Client: How does a small protein grip a surface where greasy methionines and leucines lie among charged side chains and loop backbone? The target is a Lactobacillus serine/threonine-protein phosphatase, and the binder is a 78-residue minibinder.

Target: MFFPTIFLSKTKEERRMNEQGRGFFSAIKEALIGSSSCNAAALSDVGCVRDNNEDNFLLHGSINDSSSSHAHANADLSPDEWHCLGLFDGMGGIAGGEIASKETAQVFRASADQFPGKSPSEIQELTRQAFSKANEQINAARSANKVGGTTATIALLRDKTLKLFHVGDSRAYLITRHSIQQLSEDQTLAQMEAQMNVKNIPEEDKHKLTCFVGMDSRYKMTIFETDLLQVKSGNYLLLCSDGLSDLCTNKEIFKIVHAAATPAAGAQALVKQAKQNGGYDNVTVVLHQFH

Starting binder: MREVEFDSAEDYFERLRDSYGLSEAEEQRFEKLIRRIERRNGEKLDYYDFIYLLRDAKDQGYSKLFKAIRRIFRRLFR

Predicted complex (target, then binder):
Amino acid sequence: MFFPTIFLSKTKEERRMNEQGRGFFSAIKEALIGSSSCNAAALSDVGCVRDNNEDNFLLHGSINDSSSSHAHANADLSPDEWHCLGLFDGMGGIAGGEIASKETAQVFRASADQFPGKSPSEIQELTRQAFSKANEQINAARSANKVGGTTATIALLRDKTLKLFHVGDSRAYLITRHSIQQLSEDQTLAQMEAQMNVKNIPEEDKHKLTCFVGMDSRYKMTIFETDLLQVKSGNYLLLCSDGLSDLCTNKEIFKIVHAAATPAAGAQALVKQAKQNGGYDNVTVVLHQFH
Amino acid sequence: MREVEFDSAEDYFERLRDSYGLSEAEEQRFEKLIRRIERRNGEKLDYYDFIYLLRDAKDQGYSKLFKAIRRIFRRLFR
Repeated sequence: MFFPTIFLSKTKEERRMNEQGRGFFSAIKEALIGSSSCNAAALSDVGCVRDNNEDNFLLHGSINDSSSSHAHANADLSPDEWHCLGLFDGMGGIAGGEIASKETAQVFRASADQFPGKSPSEIQELTRQAFSKANEQINAARSANKVGGTTATIALLRDKTLKLFHVGDSRAYLITRHSIQQLSEDQTLAQMEAQMNVKNIPEEDKHKLTCFVGMDSRYKMTIFETDLLQVKSGNYLLLCSDGLSDLCTNKEIFKIVHAAATPAAGAQALVKQAKQNGGYDNVTVVLHQFH
Repeated sequence: MREVEFDSAEDYFERLRDSYGLSEAEEQRFEKLIRRIERRNGEKLDYYDFIYLLRDAKDQGYSKLFKAIRRIFRRLFR
């Protein structure tokens, strides 16, 4: 721990801070974040290029409420309760996507506050209703302020039971001892073209969404859902924005997660690797280890 | 999002029909969707109208129709 060095004289501390400022305080923050032993962590970072962080997350009621360039949360998710984890990749026209991603996160937080006393079937229906409510709210805001839209990747989990609800091109992965499996299906033009056996699919089509929260009410917002899944102790759930998955291979993600001592350390190492690989976009992760 | 104005999408599609060998079911489905869009928007189709048409053709398994719509889409939204 670096706190003993921080207790130097005021003049020395001020000089060290000024001489080492950016790198030293960043390293201390990262070390403190990475030391959490919680079974779930979220981390969101603006990256190296973008001016605004249009990503968001939901973890145990925590959201990046101020759309800060760097935000984190850690939580111990009780196995006795249903939890809602969320990841949101905002996209904007003129007004920016940080409004869409934050407001959508807030809708899912409010939905999750209703979970106590509800059946698994009721919780799933509340989650479907939260997608509809968020879509309506973002559409109303778009008309007034030209707010864009957002992806929404939602994991409902209790103990070792997991279900995904997904709109957009953010991703959810199940990481086992031996494998990494994408649980979500990308809702992109490239994915549709592949499913229809189109040849020579342009790379740019991987970034053309076919579904997102905030779609005009003329079009059905199709929620991708899994069945209820059973997972094992030591497995990980990873939610991530394309700022991670565009810059890190599945093999790199697998190795980083398994090398990390905690979900917080894993989230930090994933974001660090994406930034080292270019950091061209906002990068956000939510990482949970099943015990 | 760019809007594109046609004489009508139906007219444009009919001119391409023979090039793609569309079934009667494919033609009827496309015409039905275009008329629904026209009732809501007039004859202006935007980027997401085409995305919706592509999604519907995929969901119906109409491979030829999907590729016809895709060709129009790529020409308009390069």

Consultant: It has to cover nonpolar atoms while leaving polar groups access to water or a partner. Nothing here is assayed; every structure and every effect on binding is a model's prediction. Each mutant is built on and compared with the template, meaning the best design so far.

Client: Binder R55, in helix 3, rests against target M192 and T210, and hydrogen-bonds to T222 and the backbone of T210 and K220. Would you expect R55N to destabilise the complex?

Consultant: Yes, it is predicted to be less stable, so the template stays. N55 keeps only the M192 contact. Asparagine can donate hydrogen bonds, but is probably too short to reach these partners.

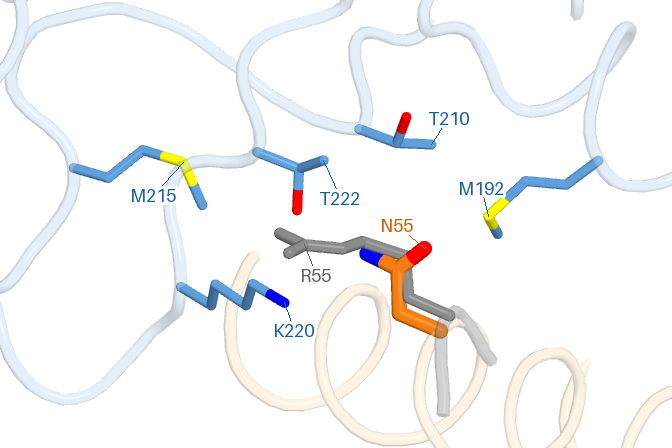
R55N near target M192, T210, K220 and T222, with the old side chain gray, the new one orange and target residues blue. Throughout, dashed lines are the polar contacts of just the one model drawn; the text goes by what most predictions agree on, which may be fewer bonds.

Client: Binder S63, in helix 4, only grazes target M196. Claim: S63E and the template bind about equally. True or false?

Consultant: False; the mutant is predicted to bind better and becomes the template. E63 lies against M196 and N197 and hydrogen-bonds to N197. Its extra length seems to bridge a gap that serine leaves open.

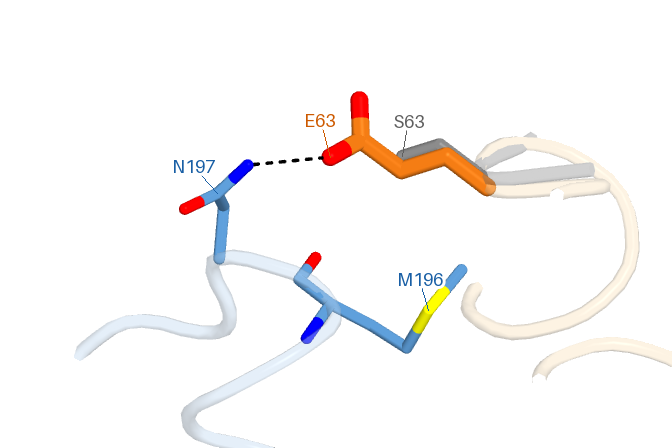
S63E beside target M196 and N197.

Client: Binder F66, in helix 4, nestles among target M192, E193, M196 and V198. F66V: good idea or bad for binding?

Consultant: Bad; predicted binding drops sharply. V66 reaches only M196, and binder R55 loses several contacts, although binder Y47 and Y48 gain some at target L209 and T210. Valine probably leaves much of the ring's space empty.

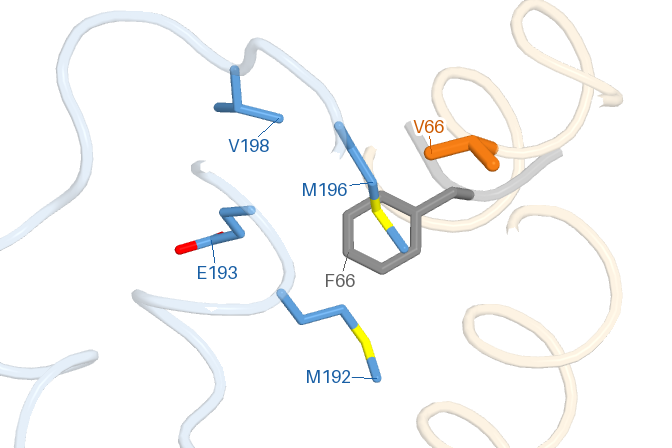
F66V among target M192, E193, M196 and V198.

Client: Does F66M, replacing that same ring, bind less or more avidly than the template?

Consultant: Far less avidly, in the model. M66 also reaches only M196, and binder Y52 and R55 lose contacts while Y47 and Y48 gain them. Being hydrophobic appears insufficient without the ring's broad, rigid shape, so F66 stays.

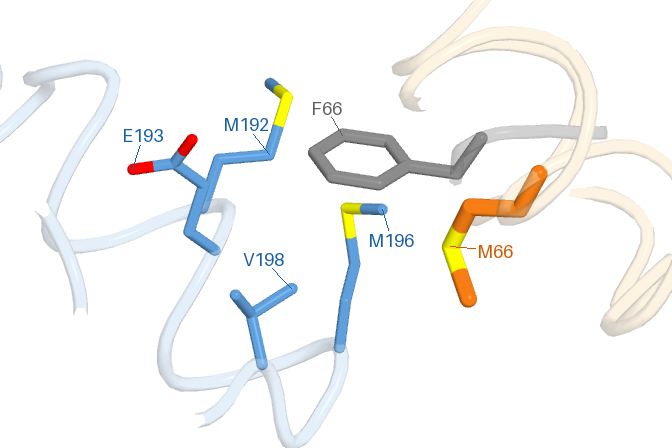
F66M among target M192, E193, M196 and V198.

Client: Binder R40, in helix 2, leans on target R218. Does binding survive R40M intact?

Consultant: Yes, predicted binding is about unchanged. M40 still leans on R218. Removing a positive charge beside another brings no evident gain, and the template stays as it is.

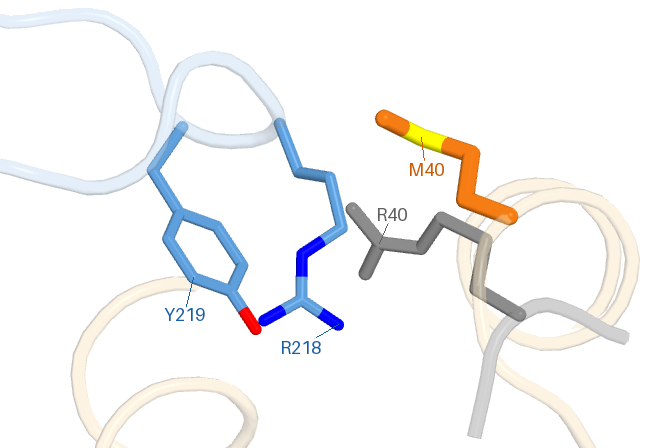
R40M near target R218 and Y219.

Client: Binder A57, in helix 3, skims target M196, while F66 sits among M192, E193, M196 and V198. Would you expect A57W+F66V to destabilise the complex?

Consultant: Yes, the predicted loss is large, and the pair is dropped. The model cannot place this mutant reliably, so its contacts are unknown. F66V alone is already very costly, which leaves the effect of A57W unclear.

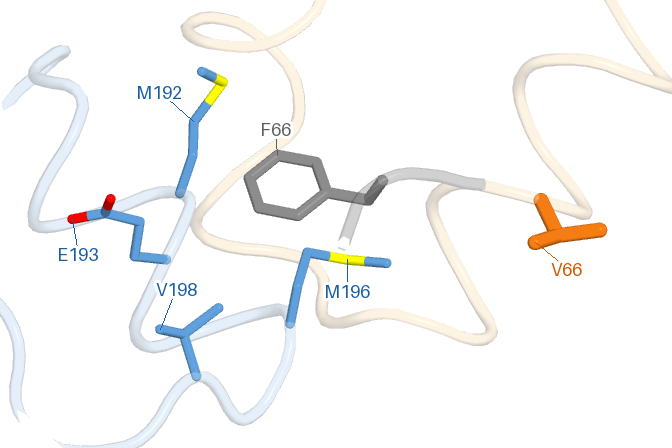
F66V with target M192, E193, M196 and V198, the mutant overlaid on the template's pose.

Client: Binder Y48, in helix 3, touches target F212. Claim: Y48W and the template bind about equally. True or false?

Consultant: True, as predicted here, so Y48 stays. The larger ring spreads across target T210, F212, M215 and Y219. The contacts don't explain why that wider coverage earns nothing.

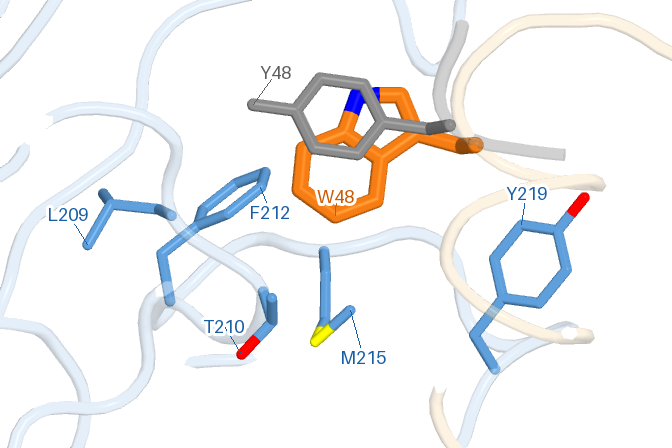
Y48W with target L209, T210, F212, M215 and Y219.

Client: Take Y48, on target F212, together with binder R70, which sits in helix 4 against target E193 and V198 and forms a salt bridge with E193. Y48W+R70L: good idea or bad?

Consultant: Neither, really. Predicted binding holds steady, and neither mutation is kept. W48 spreads as before, L70 touches L189, E193 and V198, and binder R74 loses both a salt bridge to target E204 and its closeness to the like-charged K208. Since Y48W alone is neutral, R70L looks tolerated, perhaps because nonpolar contact offsets the lost charge pairing.

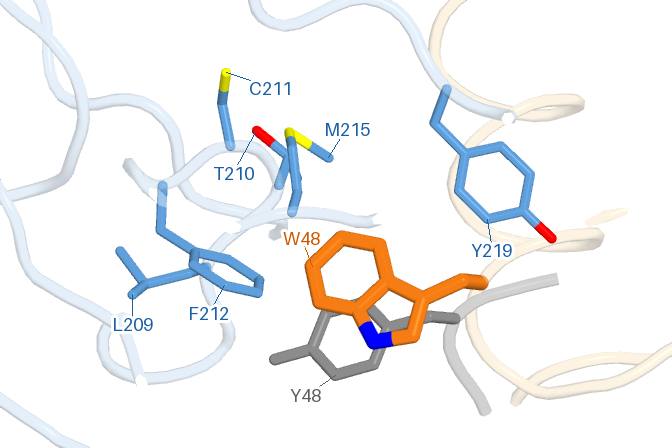
Y48W in the double mutant, with target L209, T210, F212, M215 and Y219.

Client: Binder K58, in helix 3, lies along target M192 and M196. Does K58L bind less or more avidly than the template?

Consultant: Less avidly, by prediction, so K58 stays. L58 touches both methionines and adds Q195, while binder R55 loses its hydrogen bond to target T222. Branched leucine may fit less comfortably here than lysine's flexible chain.

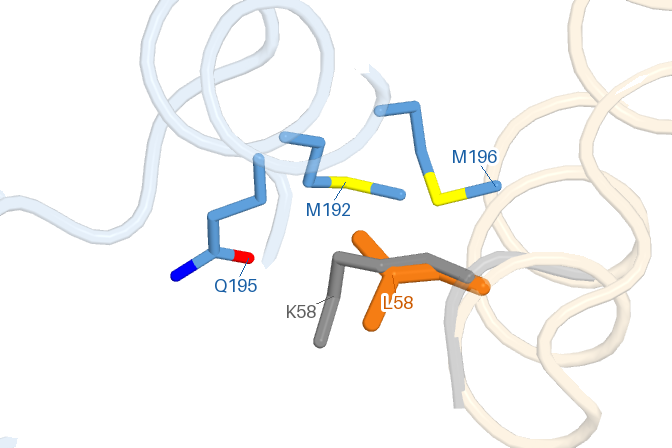
K58L beside target M192, Q195 and M196.

Client: Binder N41, in helix 2, makes only glancing contact with target R218. Does binding survive N41F intact?

Consultant: No, it is expected to weaken, so N41 stays. F41 finds no lasting contact with the target. The mutation may simply expose a greasy ring, though the contacts offer little explanation.

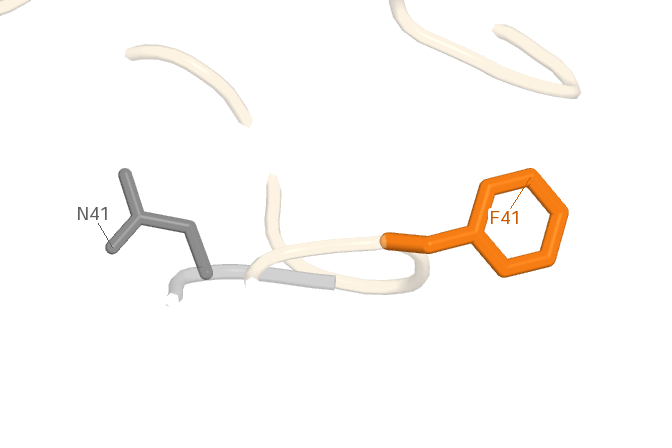
N41F, with the old binder overlaid on the new pose and no target residue near enough to draw.

Client: Binder L54, in helix 3, brushes target L189 and M192, and R70 pairs with E193 and touches V198. Would you expect L54F+R70Y to destabilise the complex?

Consultant: Yes, computed stability falls, and both are discarded. F54 meets M192, while Y70 keeps E193 and V198 but trades the salt bridge for a hydrogen bond. Binder Y47 and Y48 gain bonds to the target's L209 backbone, but R55 loses those to K220 and T222, and Y52 leaves Y219. The rings may shift helix 3, though neither can be blamed individually.

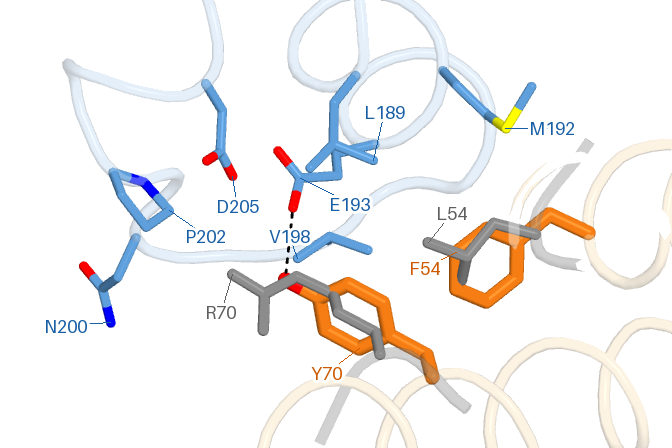
L54F+R70Y with target residues including L189, M192, E193 and V198.

Client: Binder R40 rests on target R218, and binder F73, in helix 4, on target L189. Claim: R40M+F73Y and the template bind about equally. True or false?

Consultant: False; predicted binding improves, and both join S63E in the template. M40 hardly reaches R218, while Y73 keeps L189 and hydrogen-bonds to target K208. Binder Y47 bonds to the L209 backbone and Y48 gains T210 and M215, although R55 gives up several contacts. R40M alone is neutral, which points to the new hydroxyl, but the mutations could be cooperating.

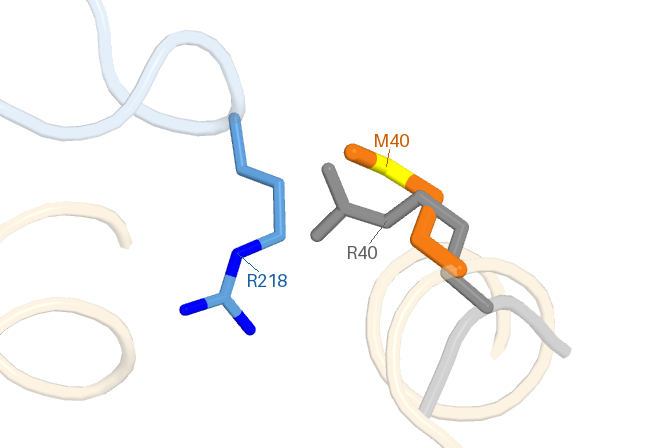
R40M beside target R218, with the old binder overlaid on the new pose.

Client: In this template, binder F66 still contacts target M192, E193, M196 and V198. F66Q: good idea or bad?

Consultant: Bad; modelled binding drops, and F66 stays. Q66 holds only M196, and binder K58 exchanges its packing for a hydrogen bond to target Q195. Binder L54 and R70 pick up M196, apparently without replacing what the ring supplies.

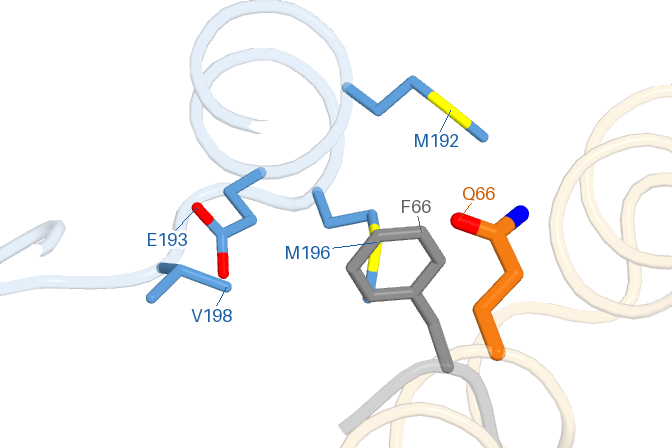
F66Q among target M192, E193, M196 and V198.

Client: Binder A57 lightly touches target M196, and binder R78, in the terminal loop, just reaches target E204. Does A57L+R78K bind less or more avidly than the template?

Consultant: Much less avidly, the model predicts, so neither is kept. L57 still only skims M196, and K78 has no stable partner. Binder Y48 loses target T210 and M215, while R55 regains contacts. These shifts don't account for so large a loss, and neither mutation is tested alone.

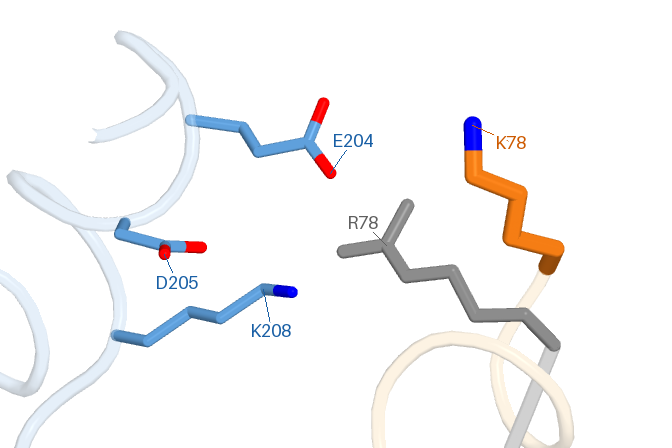
R78K near target E204, D205 and K208.

Client: Binder D49, in helix 3, scarcely meets target Y219. Does binding survive D49F intact?

Consultant: No, predicted binding weakens, and D49 stays. F49 engages Y219 no better, and binder Y48 loses target T210 and M215, despite gains by binder Y47, R55 and E63. The ring may unsettle its neighbour without finding a seat of its own.

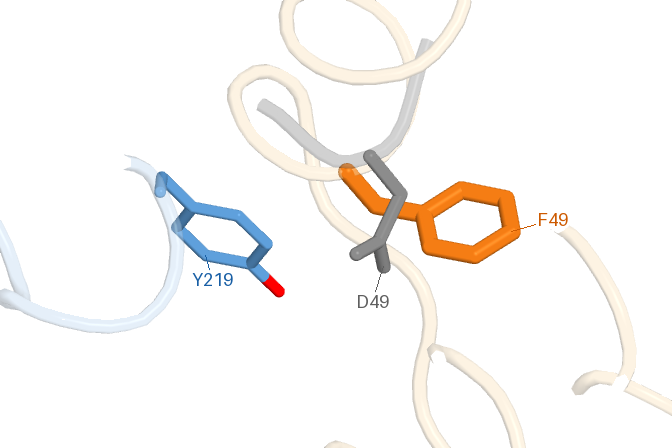
D49F beside target Y219.

Client: Which design comes out best overall?

Consultant: The one carrying R40M+S63E+F73Y. It is predicted to bind better than the start, and its interface is modelled with confidence.

Final binder: MREVEFDSAEDYFERLRDSYGLSEAEEQRFEKLIRRIERMNGEKLDYYDFIYLLRDAKDQGYEKLFKAIRRIYRRLFR

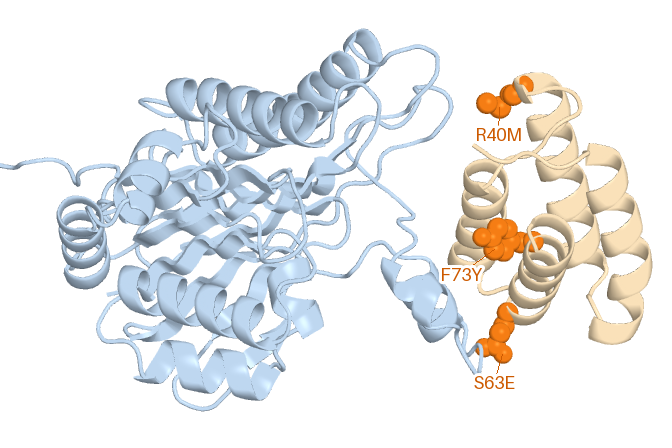
The final complex, with the target pale blue, the binder pale orange and the side chains of R40M, S63E and F73Y as orange spheres.

Client: So what does this target want from a binder?

Consultant: The predictions favor an interface carried by binder helices 3 and 4. In helix 4, they favor phenylalanine at 66, against target M192, E193, M196 and V198. Around it, they favor side chains that both pack and hydrogen-bond: glutamate at 63 for target M196 and N197, and probably tyrosine at 73 for L189 and K208. Binder R70 and R74 pair with the target's acidic residues, though leucine seems acceptable at 70.

In helix 3, they favor long, flexible side chains at 55 and 58, with arginine reaching the target's T210 backbone and lysine lying along its methionines. Binder Y47, Y48 and I51 hold the target loop around L209 and T210, and either tyrosine or tryptophan serves at 48.

They disfavor replacing F66 with valine, methionine or glutamine, putting asparagine at 55 or leucine at 58, and placing phenylalanine at the polar edge positions 41 and 49. Extra bulk at 54 or 57 is suspect, but appears only alongside other mutations. Added contact alone does not guarantee better predicted binding.